Researcher: The target is an ankyrin repeat protein from Peptoniphilus.

Target sequence: MNLEQAKAALISKDRVIFKGRTLSNLQAKNTEYECIEALVFKNIKGKIVPSVVLKDLNANSVLSCGLEDVELL

Starting minibinder: MSKLLAFLTEKTLKKIAKISKDGYVIIYANVNKDGKLVLVISLPKGTSKKSVKAILKALNFDNFKITDDKKDGLYLEAVDGDDQLIIKVV

Modeller: All structures and binding changes here are computed predictions, not measurements.

Researcher: What do the binder replacements Leu8Glu, Glu10Leu and Val25Leu do?

Modeller: They are computed to be strongly unfavorable. Position 8 loses its hydrogen bond to target Lys7 and its packing against Phe41, an aromatic surface that probably suits glutamate poorly. Leu25 meets target Val40 but gives up the backbone pairing with Asn43.

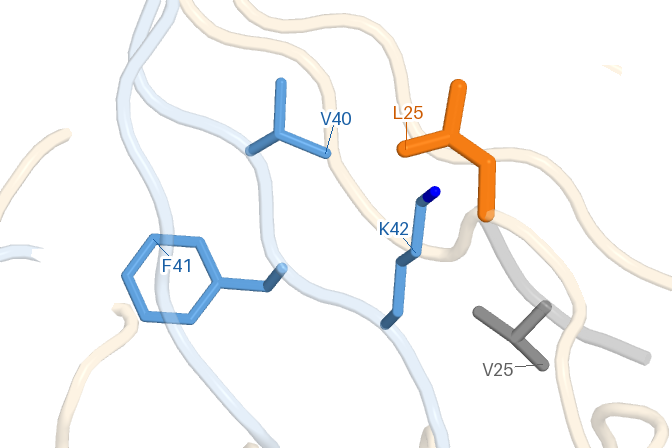
Val25Leu near target Val40, Phe41 and Lys42, with the old binder overlaid on the new pose (old side chain gray, new orange, target blue). Throughout, dashed lines are the polar contacts of just the one model drawn; the text follows the consensus of the predictions, so the two can differ.

Researcher: What about Ser20His, Ile27Trp and Asn30Ile?

Modeller: This candidate is computed to be very unfavorable. The binder shifts, and its backbone bond to target Phe41 passes from position 27 to 28. Bulky tryptophan may not fit where isoleucine sits, pushing the paired strands out of register.

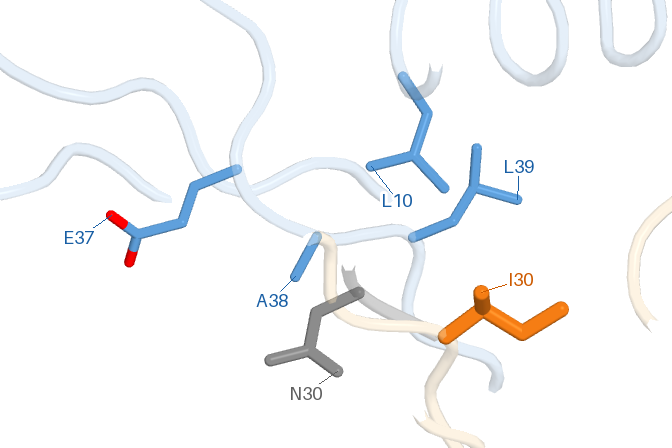
Asn30Ile near target Leu10, Ala38 and Leu39.

Researcher: And Gly23Arg, Tyr28Val and Asn30Phe?

Modeller: These are computed to be favorable, and the candidate becomes the working design. Loop residue Arg23 keeps the bond to target Asn43. On the first strand, Phe30 still rests against target Ala38, while Val28 makes less contact than tyrosine. The contacts don't explain the gain.

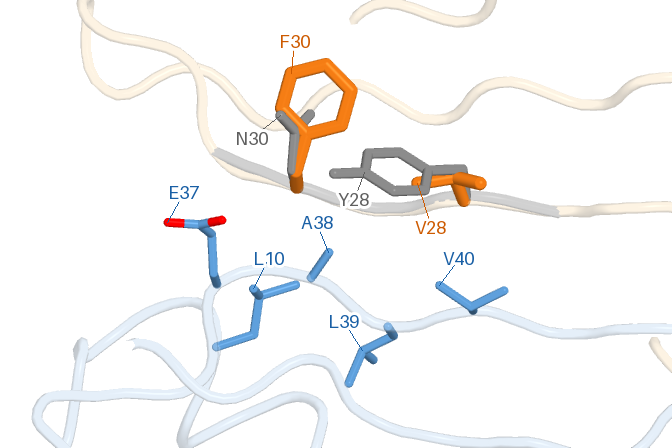
Tyr28Val and Asn30Phe beside target Ala38, Leu39 and Val40.

Researcher: How do Leu8His, Leu13Phe and Val25Glu compare with that?

Modeller: The computed effect is strongly unfavorable. Phe13, in the second helix, adds contact with target Asn43, but His8 and Glu25 disengage and the strand slips. Losing two hydrophobic side chains may loosen the original pose.

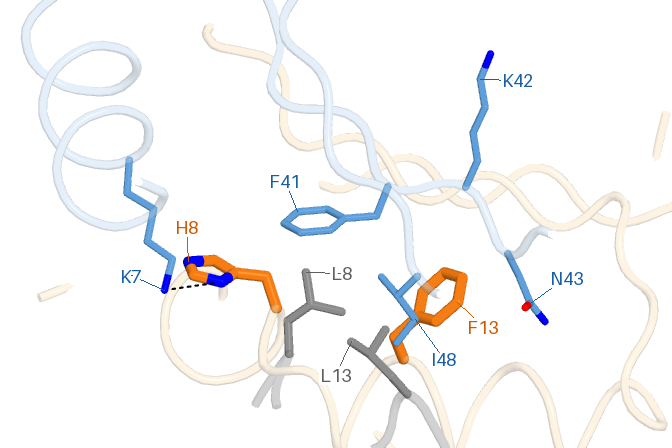
Leu13Phe and Leu8His near target Lys7, Phe41 and Ile48, with the old binder overlaid.

Researcher: What happens with Leu8Phe, Ile16Leu and Ile27Pro?

Modeller: They are computed to be highly unfavorable, and the binder cannot be placed reliably. Proline lacks a backbone amide hydrogen and distorts strands, so it plausibly breaks the pairing with target Phe41, though its effect isn't isolated.

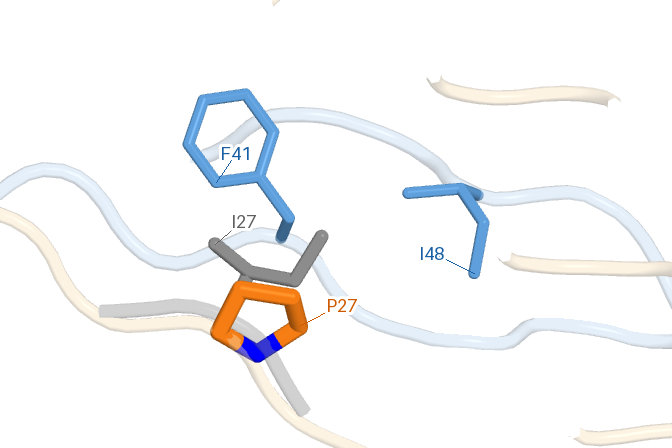
Ile27Pro with target Phe41 and Ile48.

Researcher: And Leu8Ala, Ile16Phe and Ala17Leu?

Modeller: That combination is computed to be very unfavorable. Leu17 reaches target Asn43 and Gly46 as well as Ile48, but Phe16 leaves Ile48, and the short Ala8 no longer covers target Phe41. The lost packing apparently outweighs the new.

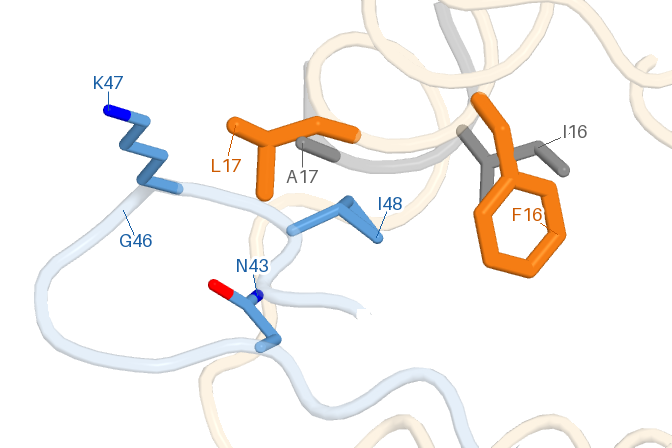
Ala17Leu and Ile16Phe near target Asn43, Gly46 and Ile48.

Researcher: What of Leu5Tyr, Ala17Trp and Ala29Phe?

Modeller: They are computed to be about neutral, so the working design stays. Tyr5 adds a hydrogen bond to the backbone of target Ala8, Trp17 spreads over target Asn43 and Gly46, and Phe29 meets target Leu10. Binder Leu13 loses target Ile48, which may offset these additions.

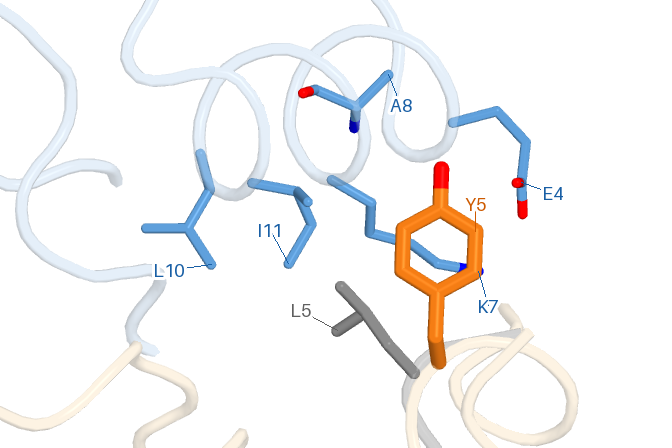
Leu5Tyr among target Lys7, Ala8 and Ile11.

Researcher: How do Leu5Ser, Val31Phe and Leu37Thr fare?

Modeller: The computed change is unfavorable. Phe31 settles against target Leu10 and Ile11, but Thr37 loses its light contact there. Ser5 keeps the bond to target Lys7 without leucine's packing. Small polar side chains probably cover this hydrophobic patch poorly.

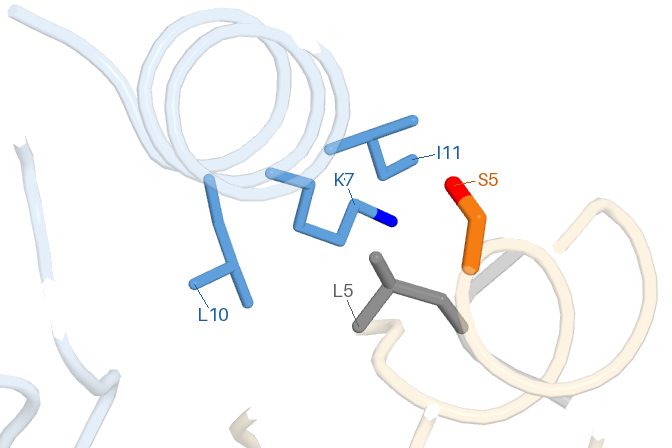
Leu5Ser near target Lys7, Leu10 and Ile11.

Researcher: And Leu5Glu, Phe30Tyr and Val31Ile?

Modeller: This set is computed to be unfavorable. Tyr30 stays on target Ala38 and Ile31 meets target Leu10, but Glu5 loses the bond to target Lys7 and only grazes that helix. The looser hold of the binder's first helix may be the cost.

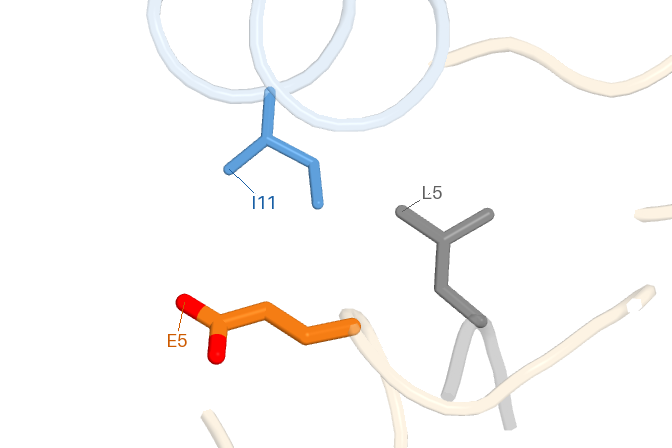
Leu5Glu near target Ile11, with the old binder overlaid.

Researcher: What do Leu13Phe, Ala17Leu and Ala29Ser give?

Modeller: A strongly unfavorable computed result. Phe13 keeps leucine's partners, but binder positions 25, 27 and 29 lose their backbone bonds to target Asn43, Phe41 and Leu39. Positions 26 and 28 pair instead, suggesting a poorer alignment offset by one residue.

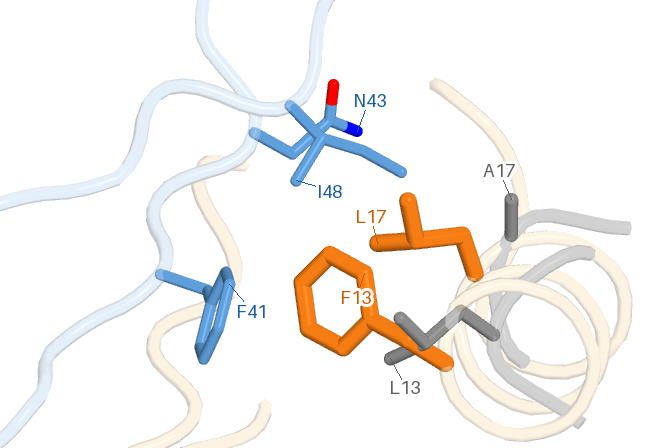
Leu13Phe and Ala17Leu near target Phe41, Asn43 and Ile48, with the old binder overlaid.

Researcher: What about Leu5Lys, Asp22Ala and Phe30His?

Modeller: They are computed to be unfavorable. Ala22 gains a backbone bond to target Asn43 and His30 still meets target Ala38, but Lys5 gives up leucine's bond and packing. Its positive charge may sit poorly beside target Lys7.

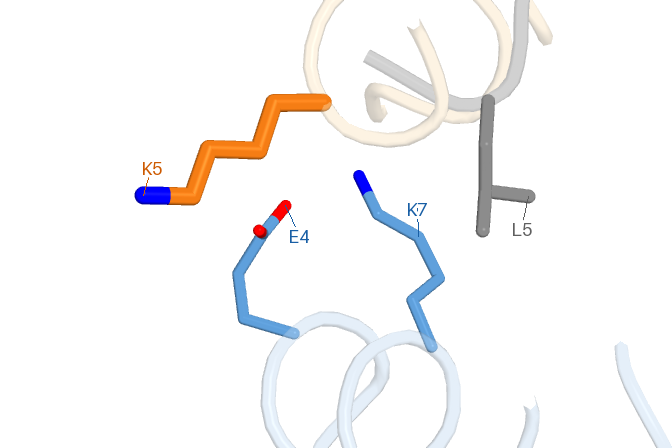
Leu5Lys near target Glu4 and Lys7, with the old binder overlaid.

Researcher: And Leu5Glu, Ala6Glu and Ala29Phe?

Modeller: Predicted binding is essentially unchanged, and they aren't kept. Glu6 has no stable partner, but this time Glu5 holds on to target Lys7 and Ile11. Phe29 keeps its backbone bond and lies against target Lys7, Leu10 and Leu39, perhaps compensating for the missing leucine.

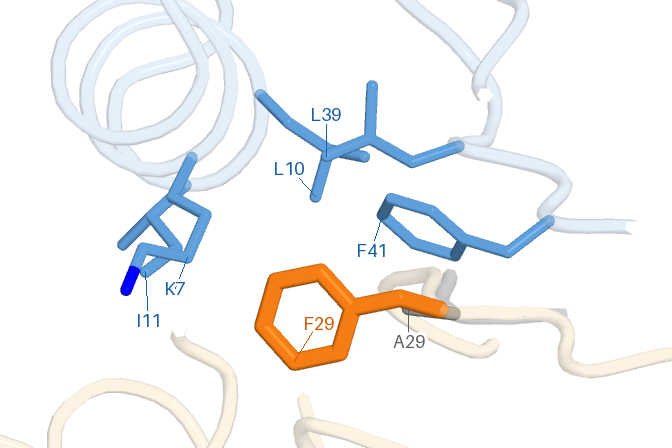
Ala29Phe among target Lys7, Leu10 and Leu39.

Researcher: What follows from Arg23Phe, Ile26Phe and Ala29Glu?

Modeller: The candidate is computed to be highly unfavorable. Phe23 loses target Asn43, which pairs with Phe26 as the strand slips, and Glu29 no longer pairs with target Leu39. The shift may spare glutamate from burial in a hydrophobic spot.

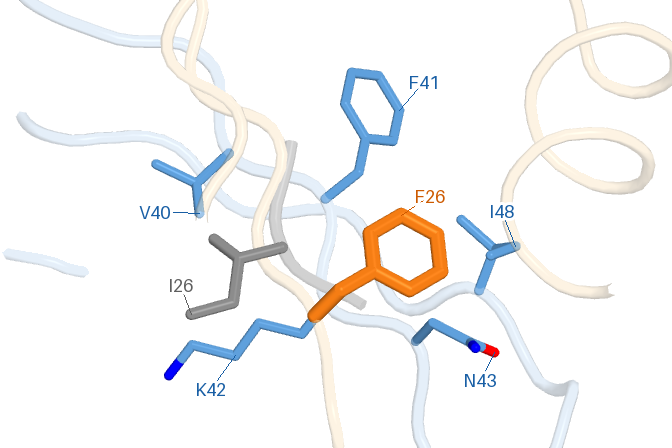
Ile26Phe beside target Val40, Lys42 and Asn43.

Researcher: And Ala6Pro, Ala29Ser and Phe30Leu?

Modeller: These are computed to be strongly unfavorable. Leu30 takes over the backbone bond to target Leu39 from position 29, while Pro6 may disturb the first helix. Every candidate with a polar residue at 29 slips, although none tests it alone.

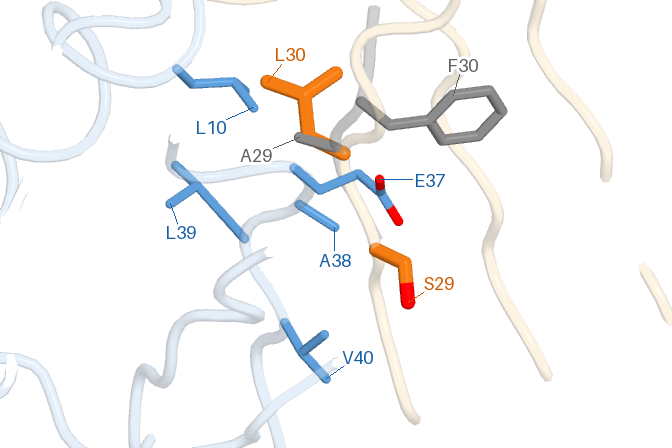
Phe30Leu and Ala29Ser near target Leu10, Leu39 and Val40.

Researcher: How about Leu8Phe, Ile16Leu and Val28Tyr?

Modeller: The computed outcome is unfavorable. Phe8 retains target Lys7 and Phe41, Leu16 retains target Ile48, and the restored Tyr28 leans on target Val40. These contacts offer no clear reason for the decline.

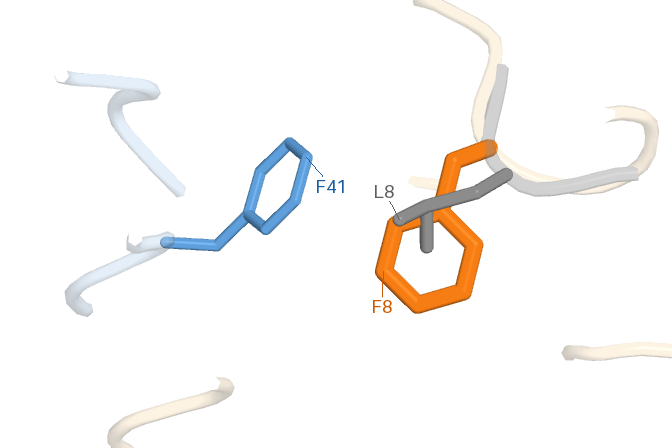
Leu8Phe beside target Phe41.

Researcher: What do Lys14Glu, Lys18Arg and Ile26Trp do?

Modeller: They are computed to be favorable, and all three enter the working design. Where isoleucine only brushes the target strand, Trp26 lies against its Val40 and Lys42. A broad ring suits valine and lysine's hydrocarbon stem, making this a plausible source of the gain. Glu14 and Arg18 make no lasting target contact, but could help by stabilizing their helix.

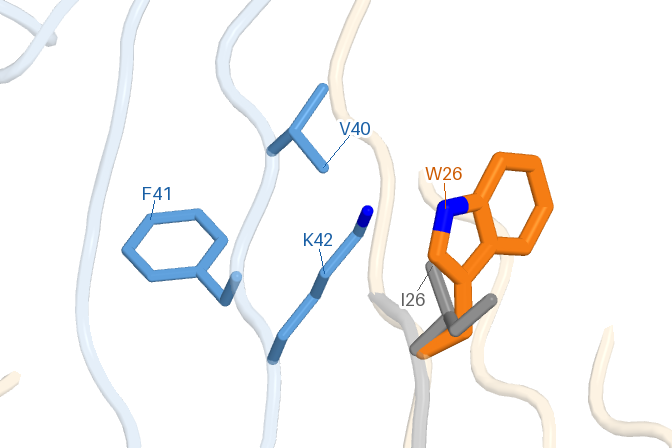
Ile26Trp beside target Val40, Phe41 and Lys42.

Researcher: And Tyr24Phe, Val25Lys and Ile27Val?

Modeller: Together they are computed to be unfavorable. Phe24 gains contact with target Asn43 and Ile48, and Val27 keeps target Phe41. Lys25 preserves its backbone bond but loses valine's packing, and binder Met1 and Ala17 lose contacts too. Strand pairing alone seems insufficient.

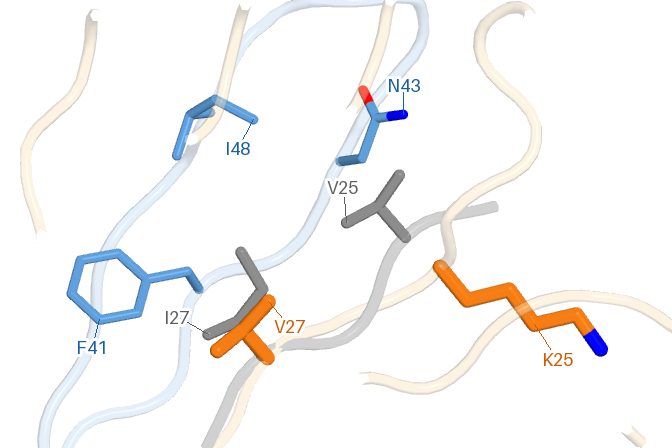
Val25Lys and Ile27Val near target Phe41, Asn43 and Ile48.

Researcher: Which design comes out best overall?

Modeller: The one carrying Gly23Arg, Tyr28Val, Asn30Phe, Lys14Glu, Lys18Arg and Ile26Trp. It is predicted to bind better than the start, with a confidently modelled interface.

Final sequence: MSKLLAFLTEKTLEKIARISKDRYVWIVAFVNKDGKLVLVISLPKGTSKKSVKAILKALNFDNFKITDDKKDGLYLEAVDGDDQLIIKVV

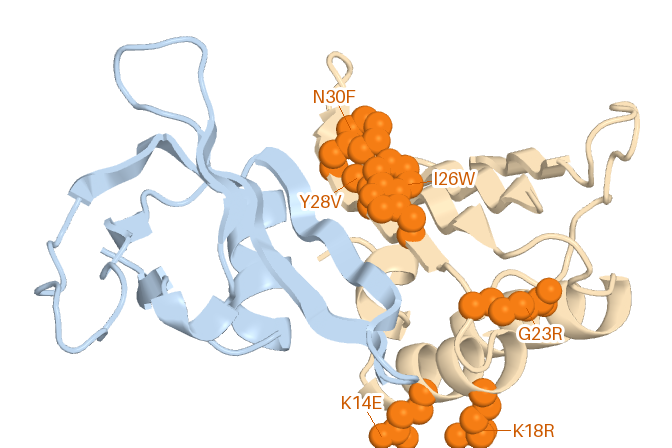
The final complex, with the target pale blue, the binder pale orange and side chains that differ from the start as orange spheres.

Researcher: What does this target want from a binder?

Modeller: The predictions favor a strand whose positions 25, 27 and 29 pair with the backbone of target Asn43, Phe41 and Leu39. Valine, isoleucine and alanine serve there, with phenylalanine tolerated at 29. On the strand's other face, the best design sets Trp26 against target Val40 and Lys42, and Phe30 against target Ala38.

Around the strand, they favor hydrophobic cover: binder Leu5 on target Lys7 and Ile11, binder Leu8 and Leu13 on target Phe41, and binder Ala17 on target Ile48. Because the replacements come in groups, the cautions are inferences: avoid polar side chains at 25 and 29, proline or tryptophan at 27, small or polar residues at 8, and anything that shifts the strand's register.